Shaping a minibinder against Brugia malayi cystatin cpi-1

The surface that this minibinder covered on cystatin cpi-1, from Brugia malayi, took in an extended N-terminal segment, the acidic start of a helix, a hairpin of two strands and a loop bearing a tryptophan. The 70-residue binder lay across it with its second and third helices. All structures and binding effects described here were computed rather than measured, and they could be mistaken.

Target sequence: REIRLSRATYNEDDEEIQEVAEKAMEQVNDQTRYRNLYKLVRVISAQTQVVAGIKYYLTILAAPTTCRKGAVGMNPMKCTIDSSKPTKQFKIEVWSAPWQNTFKVTLT

Starting binder: SEEERILRELREFLRQVKEGKISEHEDAERLLDRLNERMAEDEELQERVNKSLVKFVREASRILMERRRQ

Predicted structure:
């Protein structure tokens, strides 16, 4: 038996959405081929769906930084945005189910 | 209203989790299954309670997972 509630719009400025988007950036960077780390600029839109946990459907704006991937201390929040390069939008799905030890990001 | 009743059930359940009277995540899943069945044909109700459901899942998960680590 599965929990299947409708997807619903969620306030993208909500602190919980911001936390999820920031945490998701590690996997966004892992799943993309850019040489520099990208840093969250803002969440453009958010929807949520209660499943076995919460599934977040986010459109985010991220900017490349001057930090290269593979550098020690891979916290993009501490990296400076490289304003000479364009920002990018990512559409991502994040499945967060802590009691299943799951936080999985999928680029869509 | 049914929305108010659902919100009260979520708050009461979370209170029992905080008090240690409920210690298994399966109990939270059963509550969500029951609420899902009550809301199944009412998408407007689902939309109205969605934010509270998300917060409930996050908070219950945090407490129950923290306890497993102790």
């Amino acid at each position: 038996r599965e929990i299947r509630l409708s997807r619903a719009t969620y306030n993208e400025d909500d602190e919980e959405i911001q936390e999820v988007a920031e945490k998701a950036m590690e996997q966004v960077n892992d799943q993309t081929r850019y040489r520099n780390l990208y840093k969250l600029v803002r969440v453009i839109s958010a929807q949520t769906q209660v499943v076995a946990g919460i599934k977040y459907y986010l459109t985010i704006l991220a900017a490349p930084t001057t930090c290269r991937k593979g550098a020690v201390g891979m916290n993009p929040m501490k990296c400076t945005i490289d304003s000479s390069k364009p920002t990018k939008q990512f559409k991502i799905e994040v499945w967060s189910a802590p009691w299943q030890n799951t936080f999985k990001v999928t680029l869509t | 209203s049914e929305e108010e009743r659902i919100l009260r059930e979520l708050r009461e359940f979370l209170r029992q989790v905080k008090e240690g009277k409920i210690s298994e995540h399966e109990d939270a899943e059963r509550l969500l299954d029951r609420l899902n069945e009550r809301m199944a044909e009412d998408e407007e109700l689902q939309e109205r309670v969605n934010k509270s459901l998300v917060k409930f899942v996050r908070e219950a998960s945090r407490i129950l997972m923290e306890r497993r680590r102790q």

Each step applied one or more swaps to the parent, meaning the best design so far, and was judged against it. Residues of the cystatin are marked as the target's, and all others belong to the binder.

Step 1 was H25D/D33H/M39I/E47Q. On helix 2, H25 rested on target W99, D33 grazed target I3 and M39 lay against target L5, while E47 on helix 3 met target A8. The prediction classed the mutant as strongly affinity-enhancing, and it became the parent. D25 and I39 kept the old partners, and H33 settled on target I3 and hydrogen-bonded to the backbone of target R1. Q47 kept its packing and added hydrogen bonds to target S6 and the backbone of target R7. Elsewhere, L32 reached target W99 and L53 reached target V50. A closer hold on the N-terminal segment probably helped, though no single swap could be credited.

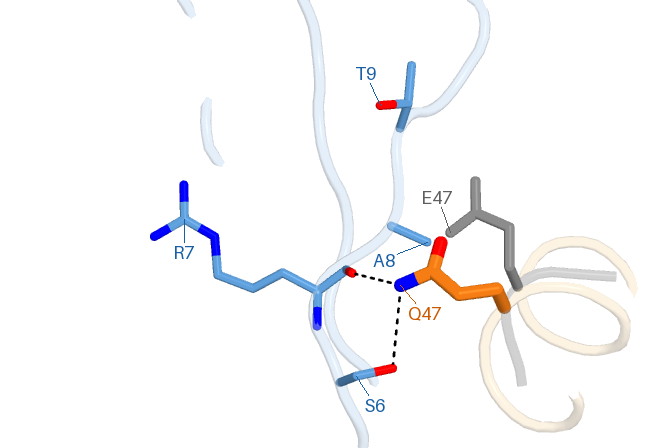
E47Q beside target S6, R7 and A8, with the old side chain gray, the new one orange and the target's residues blue. Throughout, dashed lines are the polar contacts of just the one model drawn; the text follows the consensus of the predictions, so the two can differ.

Step 2 was E37R/L53R. E37 on helix 2 had no lasting contact with the target, and L53 on helix 3 rested on target V50. Applied to this binder, the pair was predicted to be detrimental to binding, and it was dropped. R37 reached target I3, and R53 added a hydrogen bond to the backbone of target V50, but E29 and L32 left target W99 and H33 lost its hydrogen bond. Those losses may have outweighed the new contacts.

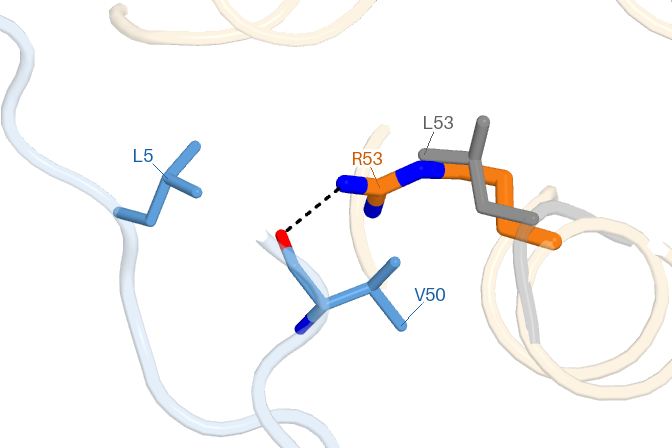
L53R beside target L5 and V50.

Step 3, E37R/K55R, combined the same helix 2 swap with one at K55 on helix 3, which only brushed target Y10 in the parent. The variant was modelled as the slightly stronger binder and was carried forward. R55 lay against target E16 and formed a salt bridge with it, whereas R37 sat near the like charge of target R1. The bridge plausibly outweighed that repulsion, although the two effects were not separated.

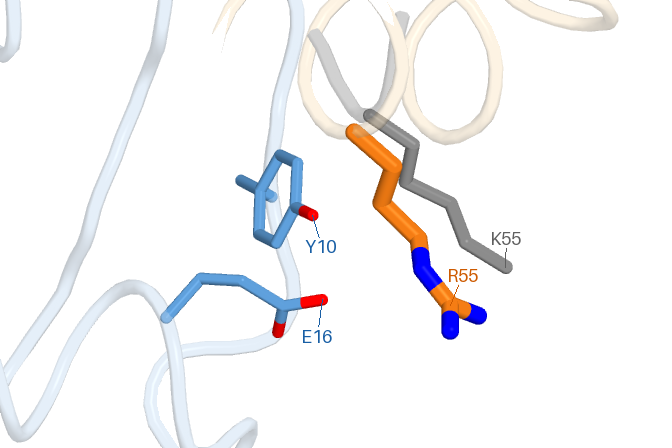
K55R beside target Y10 and E16.

Step 4 made K51L/V57L on helix 3. K51 had lain on target Y10 and formed a salt bridge with target D14, and V57 had fitted against target G53 and I54. In short, much worse binding was predicted, and the parent stayed. The variant could not be placed reliably on the target, so its contacts were unknown. Leucine cannot replace lysine's charge and needs more room than valine, so either swap could have been responsible.

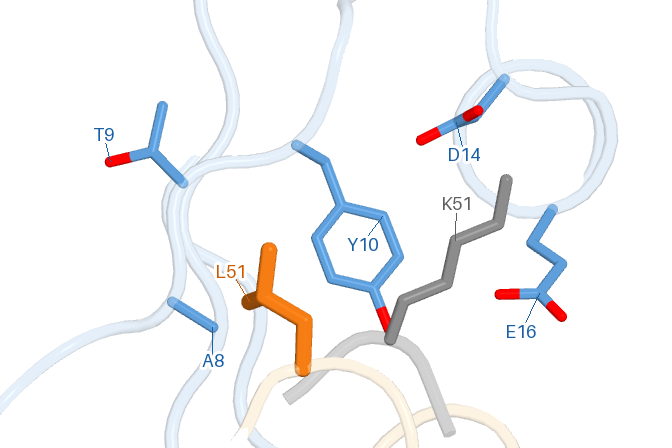
K51L with target Y10, D14 and E16.

Step 5 was H33R, at a helix 2 position that leaned on target I3. The mutant was classed as slightly affinity-enhancing in the prediction and became the parent. R33 leaned on the same residue, so the contacts did not explain the gain. A long, positive side chain may have suited the neighboring acid, target E2.

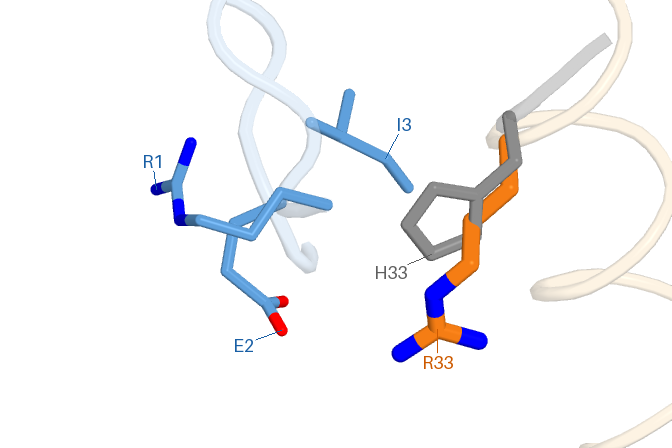
H33R beside target R1, E2 and I3.

Step 6, A28V/R33H, changed helix 2 where A28 touched target W99 and R33 touched target I3. These swaps were predicted to be neutral for binding and were not kept. V28 and H33 retained the same partners. Since arginine's earlier edge was slight, the result suggested that valine also made little difference.

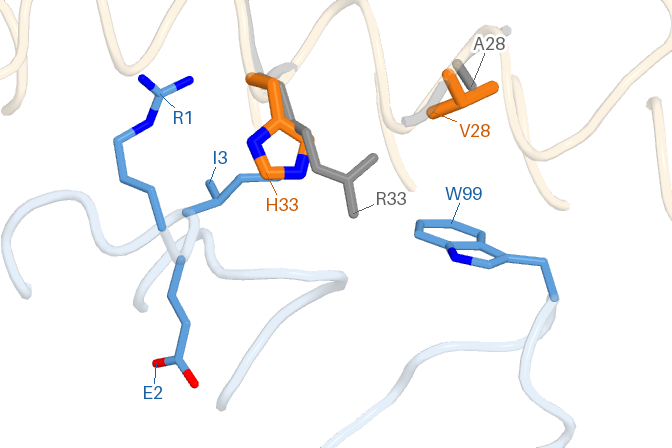
R33H and A28V with target R1, E2, I3 and W99.

Step 7 was R55N/R58I on helix 3. R55 had paired with target E16, while R58 had lain on target E16 and I54, formed a salt bridge with target E19 and hydrogen-bonded to target Y56. The variant was computed to be a far weaker binder and was discarded. N55 made no lasting contact, I58 kept only target I54, and the distant D25 and A28 came off target W99. Removing both positive charges opposite the acidic helix was the likely cost.

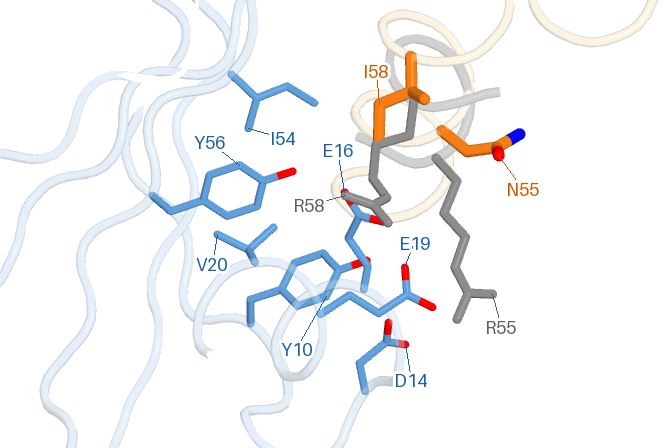
R58I and R55N with target E16, E19, I54 and Y56.

Step 8 was L32M/K51I. L32 on helix 2 had touched target I3 and W99, and K51 on helix 3 had engaged target Y10 and D14. The forecast, in brief, was much worse binding, so the parent remained. No dependable bound arrangement emerged. As in step 4, a hydrophobic residue had replaced K51, which pointed to its salt bridge as important, although a second swap was present each time.

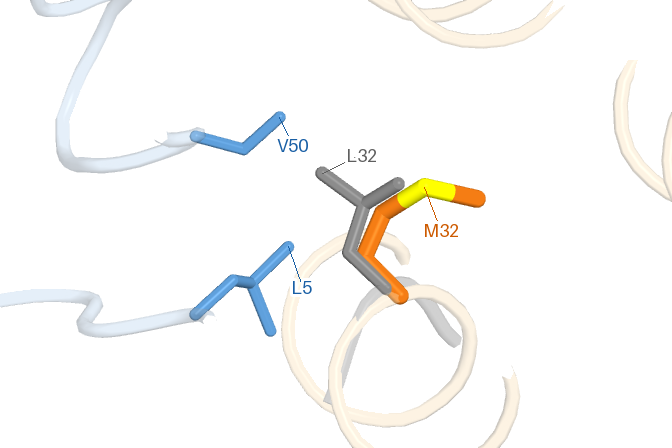
L32M near target L5 and V50, with the old binder laid onto the new pose.

Step 9, A28F, enlarged the helix 2 alanine that touched target W99. Its predicted class was affinity-neutral, and alanine stayed. F28 met the same tryptophan, and E29 gained hydrogen bonds to target W99 and Q100, while Q46 lost its packing against target S6. Position 28 seemed to accept bulk without profiting from it.

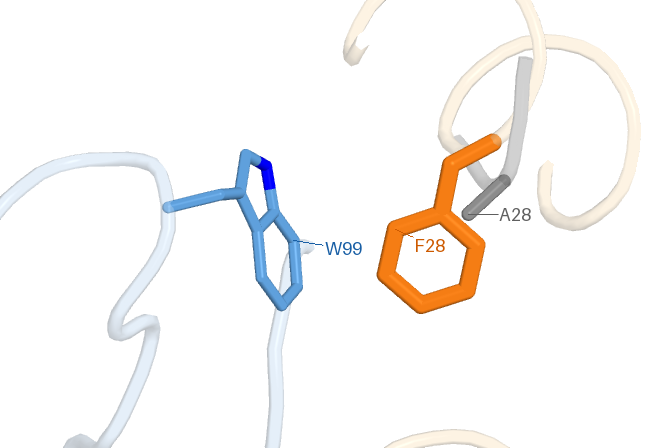
A28F beside target W99.

Step 10 was S61G. This helix 3 serine had rested on target P98 and W99 and hydrogen-bonded to the latter. In this binder the swap was predicted to be neutral, and it was not adopted. G61 only skimmed those residues, while E29 gained hydrogen bonds to target W99 and Q100. Either the serine contributed little or the new bonds made up for it.

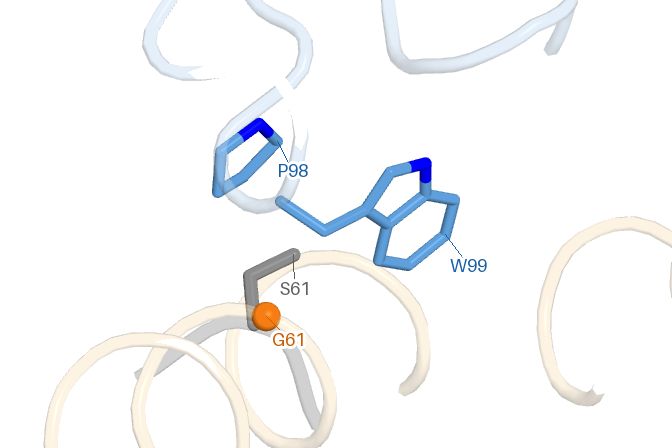
S61G beside target P98 and W99.

Step 11, M65V, shortened a helix 3 residue that lay on target P98. The variant was modelled as neither stronger nor weaker, leaving the parent in place. V65 touched target P98 and W99, but A28 left that tryptophan and R55 lost its salt bridge. A smaller hydrophobic side chain appeared adequate here, with gains and losses perhaps cancelling.

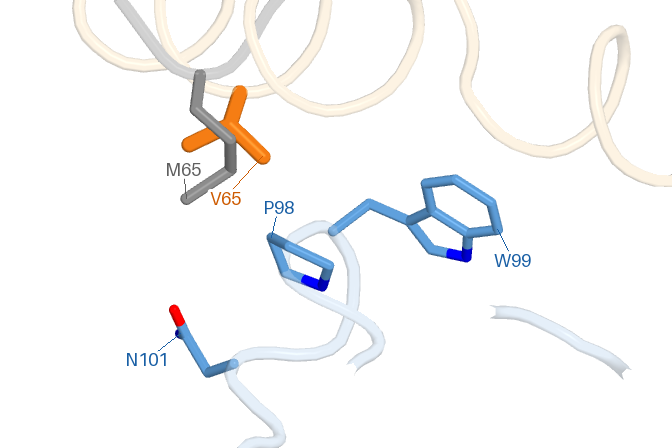
M65V with target P98, W99 and N101.

Step 12 was D25N/L31F/E43P/S61G. On helix 2, D25 touched target W99 and L31 had no regular target partner. On helix 3, E43 grazed target S6 and S61 engaged target P98 and W99. The prediction came down to no likely change in binding, and none of the swaps was kept. N25 added a hydrogen bond to the backbone of target W99, F31 stayed out of the interface, and P43 and G61 made only glancing contact. R33 and N36 left target I3, possibly offsetting any gain.

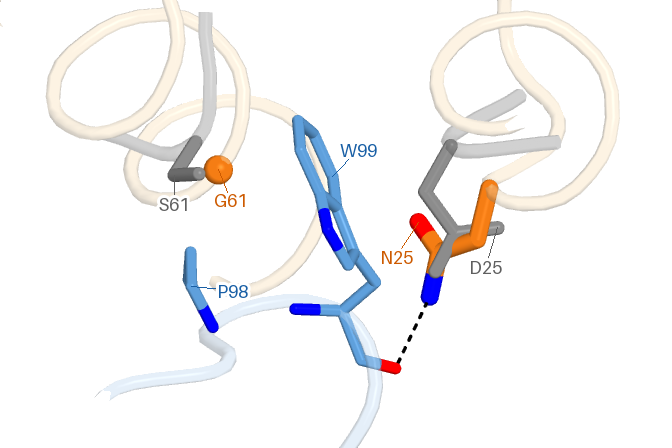
S61G and D25N with target P98 and W99.

Step 13 made D25I alone, at the helix 2 aspartate lying against target W99. The mutant was computed to be affinity-reducing and was set aside. I25 still met the tryptophan, but A28 lost it, R33 left target I3 and Q46 lost a hydrogen bond to target S6. Isoleucine branches close to the backbone, a shape that may have sat awkwardly in this helix and shifted the binder.

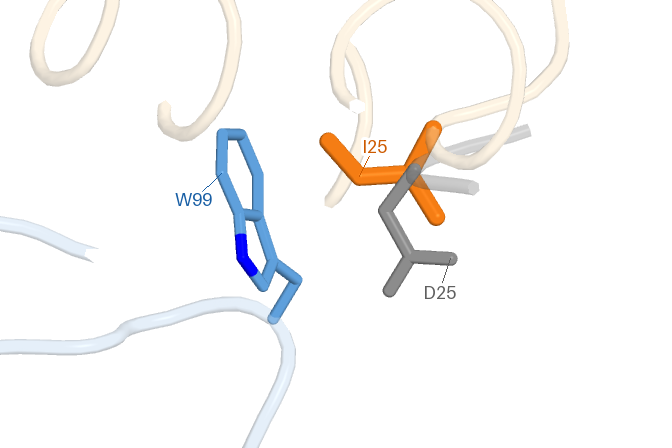
D25I beside target W99.

Step 14 was N36W, where the helix 2 asparagine lay on target I3 and L5. The swap was expected to be neutral for binding and was not retained. W36 kept both partners and added target R4, but I39 came off target L5. The large ring apparently traded one contact for another.

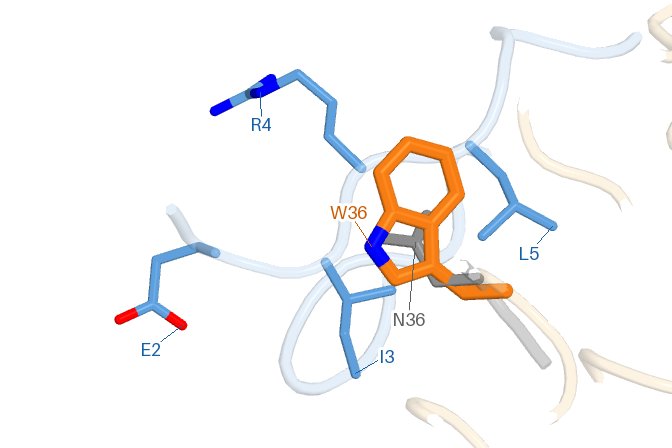
N36W beside target I3, R4 and L5.

Step 15 was Q46T/R58Y on helix 3. Q46 had touched target L5 and S6, hydrogen-bonding to the serine's backbone and side chain, and R58 had engaged target E16, E19, I54 and Y56. Compared with the parent, the variant was predicted to bind far more weakly, and it was dropped. T46 touched target S6 without those hydrogen bonds, and Y58 merely brushed target E16 and I54. Threonine was probably too short and tyrosine lacked the charge for a salt bridge, but their shares of the loss were unknown.

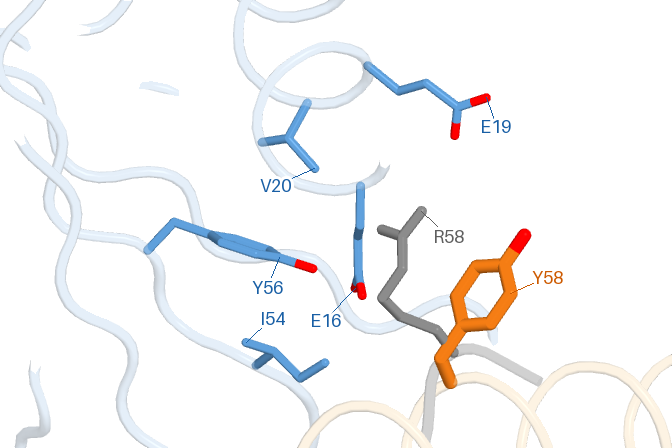
R58Y with target E16, E19, I54 and Y56.

Step 16, E29W/L32F, put aromatic rings on helix 2, where E29 had touched target W99 and L32 had touched target I3 and W99. Put briefly, much worse binding was expected, and the parent stayed. W29 spread over target V51, A52, G53 and W99, and F32 moved to target V50. Meanwhile A28 lost target W99, and R33 and N36 lost target I3. The combined bulk may have pushed the helix out of its seat.

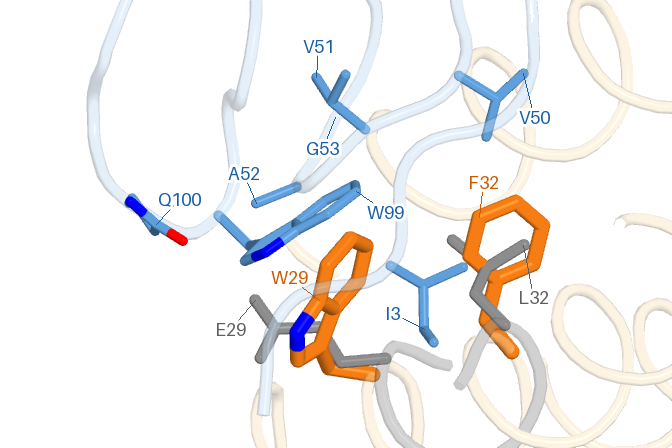
E29W and L32F with target I3, V50, V51, A52, G53 and W99.

Step 17 made L53R by itself, at a helix 3 leucine that now only grazed target L5 and V50. The prediction placed it in the affinity-reducing class, so leucine remained. R53 again lay on target V50 and bonded to its backbone, but R33 and N36 lost their packing on target I3, and Q46 lost its bond to the backbone of target S6. A long, charged side chain seemed ill suited to this hydrophobic spot, which could also account for step 2.

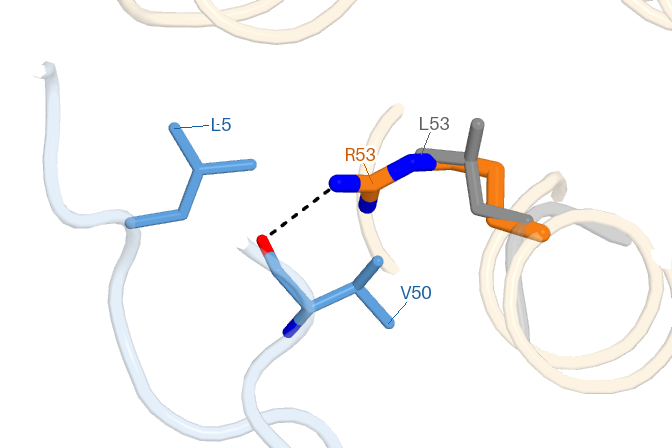
L53R with target L5 and V50.

Step 18 was D25L, again at the helix 2 aspartate that touched target W99. Applied to this binder, it was predicted to be beneficial, and the variant became the parent. L25 lay on the tryptophan, L32 and L53 gained target V50, and N36 hydrogen-bonded to the backbone of target V51, although R33, Q46 and R58 each lost some packing. Given isoleucine's result, hydrophobicity alone was no explanation. Leucine branches farther out and suits helices better, which may have seated the binder more snugly on the hairpin.

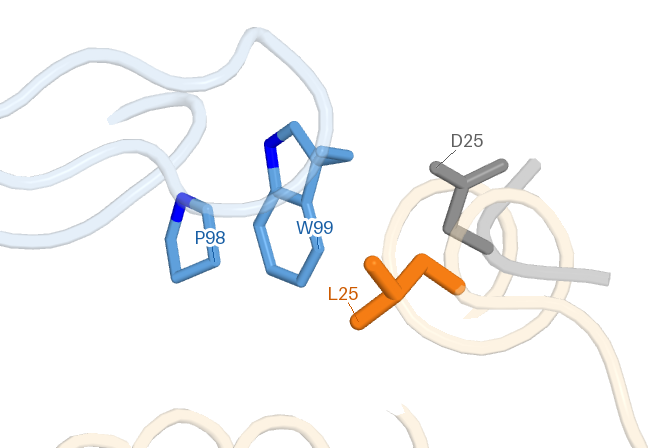
D25L beside target P98 and W99.

Step 19 was N36Y/Q46Y/Q47F/R58H. N36 on helix 2 had contacted target I3, L5 and V51. On helix 3, Q46 and Q47 had hydrogen-bonded to target S6, Q47 also to the backbone of target R7, and R58 had paired with target E19. The variant was modelled as the weaker binder and was not kept. Both tyrosines packed against the target and bonded to its backbone, but F47 lay on target S6 and A8 without hydrogen bonds, and H58 offered target E19 a hydrogen bond in place of the salt bridge. The aromatic packing probably did not repay those polar losses.

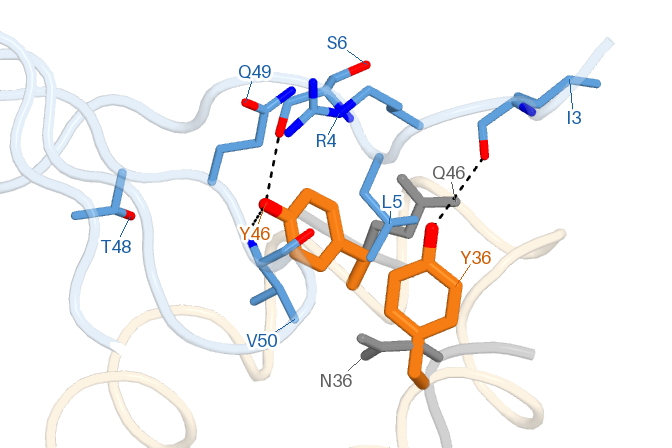
Q46Y and N36Y with target I3, L5, S6 and V50.

The best design overall came from step 18. It differed from the start by H25L/D33R/E37R/M39I/E47Q/K55R and was predicted to bind far better, with a confidently modelled interface.

Final binder: SEEERILRELREFLRQVKEGKISELEDAERLLRRLNRRIAEDEELQQRVNKSLVRFVREASRILMERRRQ

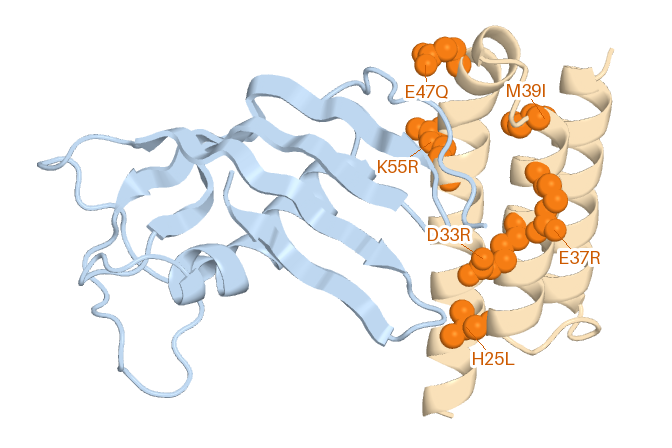
The whole final complex, with the target pale blue, the binder pale orange and the side chains that differ from the start as orange spheres.

Taken together, the predictions favored long, positive side chains opposite the target's acidic patch, with K51 at target D14, R55 at target E16 and R58 at target E19. Along the N-terminal segment they favored glutamines at 46 and 47 for hydrogen bonding and, slightly, arginine at 33, which paired with target E2 in the final model. The evidence for positions 46, 47, 51, 55 and 58 came from combined swaps, so it supported the pattern more firmly than any one residue.

The favored packing used moderate hydrophobic side chains, with L25 and L32 on target W99, L32 and L53 on target V50, I39 on target L5, and V54 and V57 on target I54. N50 hydrogen-bonded to target T48, though neither it nor V54 was varied. Positions 28, 36, 61 and 65 tolerated the single swaps tried without improving. The predictions argued against isoleucine at 25, arginine at 53, paired aromatics at 29 and 32, and combinations that gave up helix 3's positive charges or its hydrogen bonds to the target's N-terminal segment.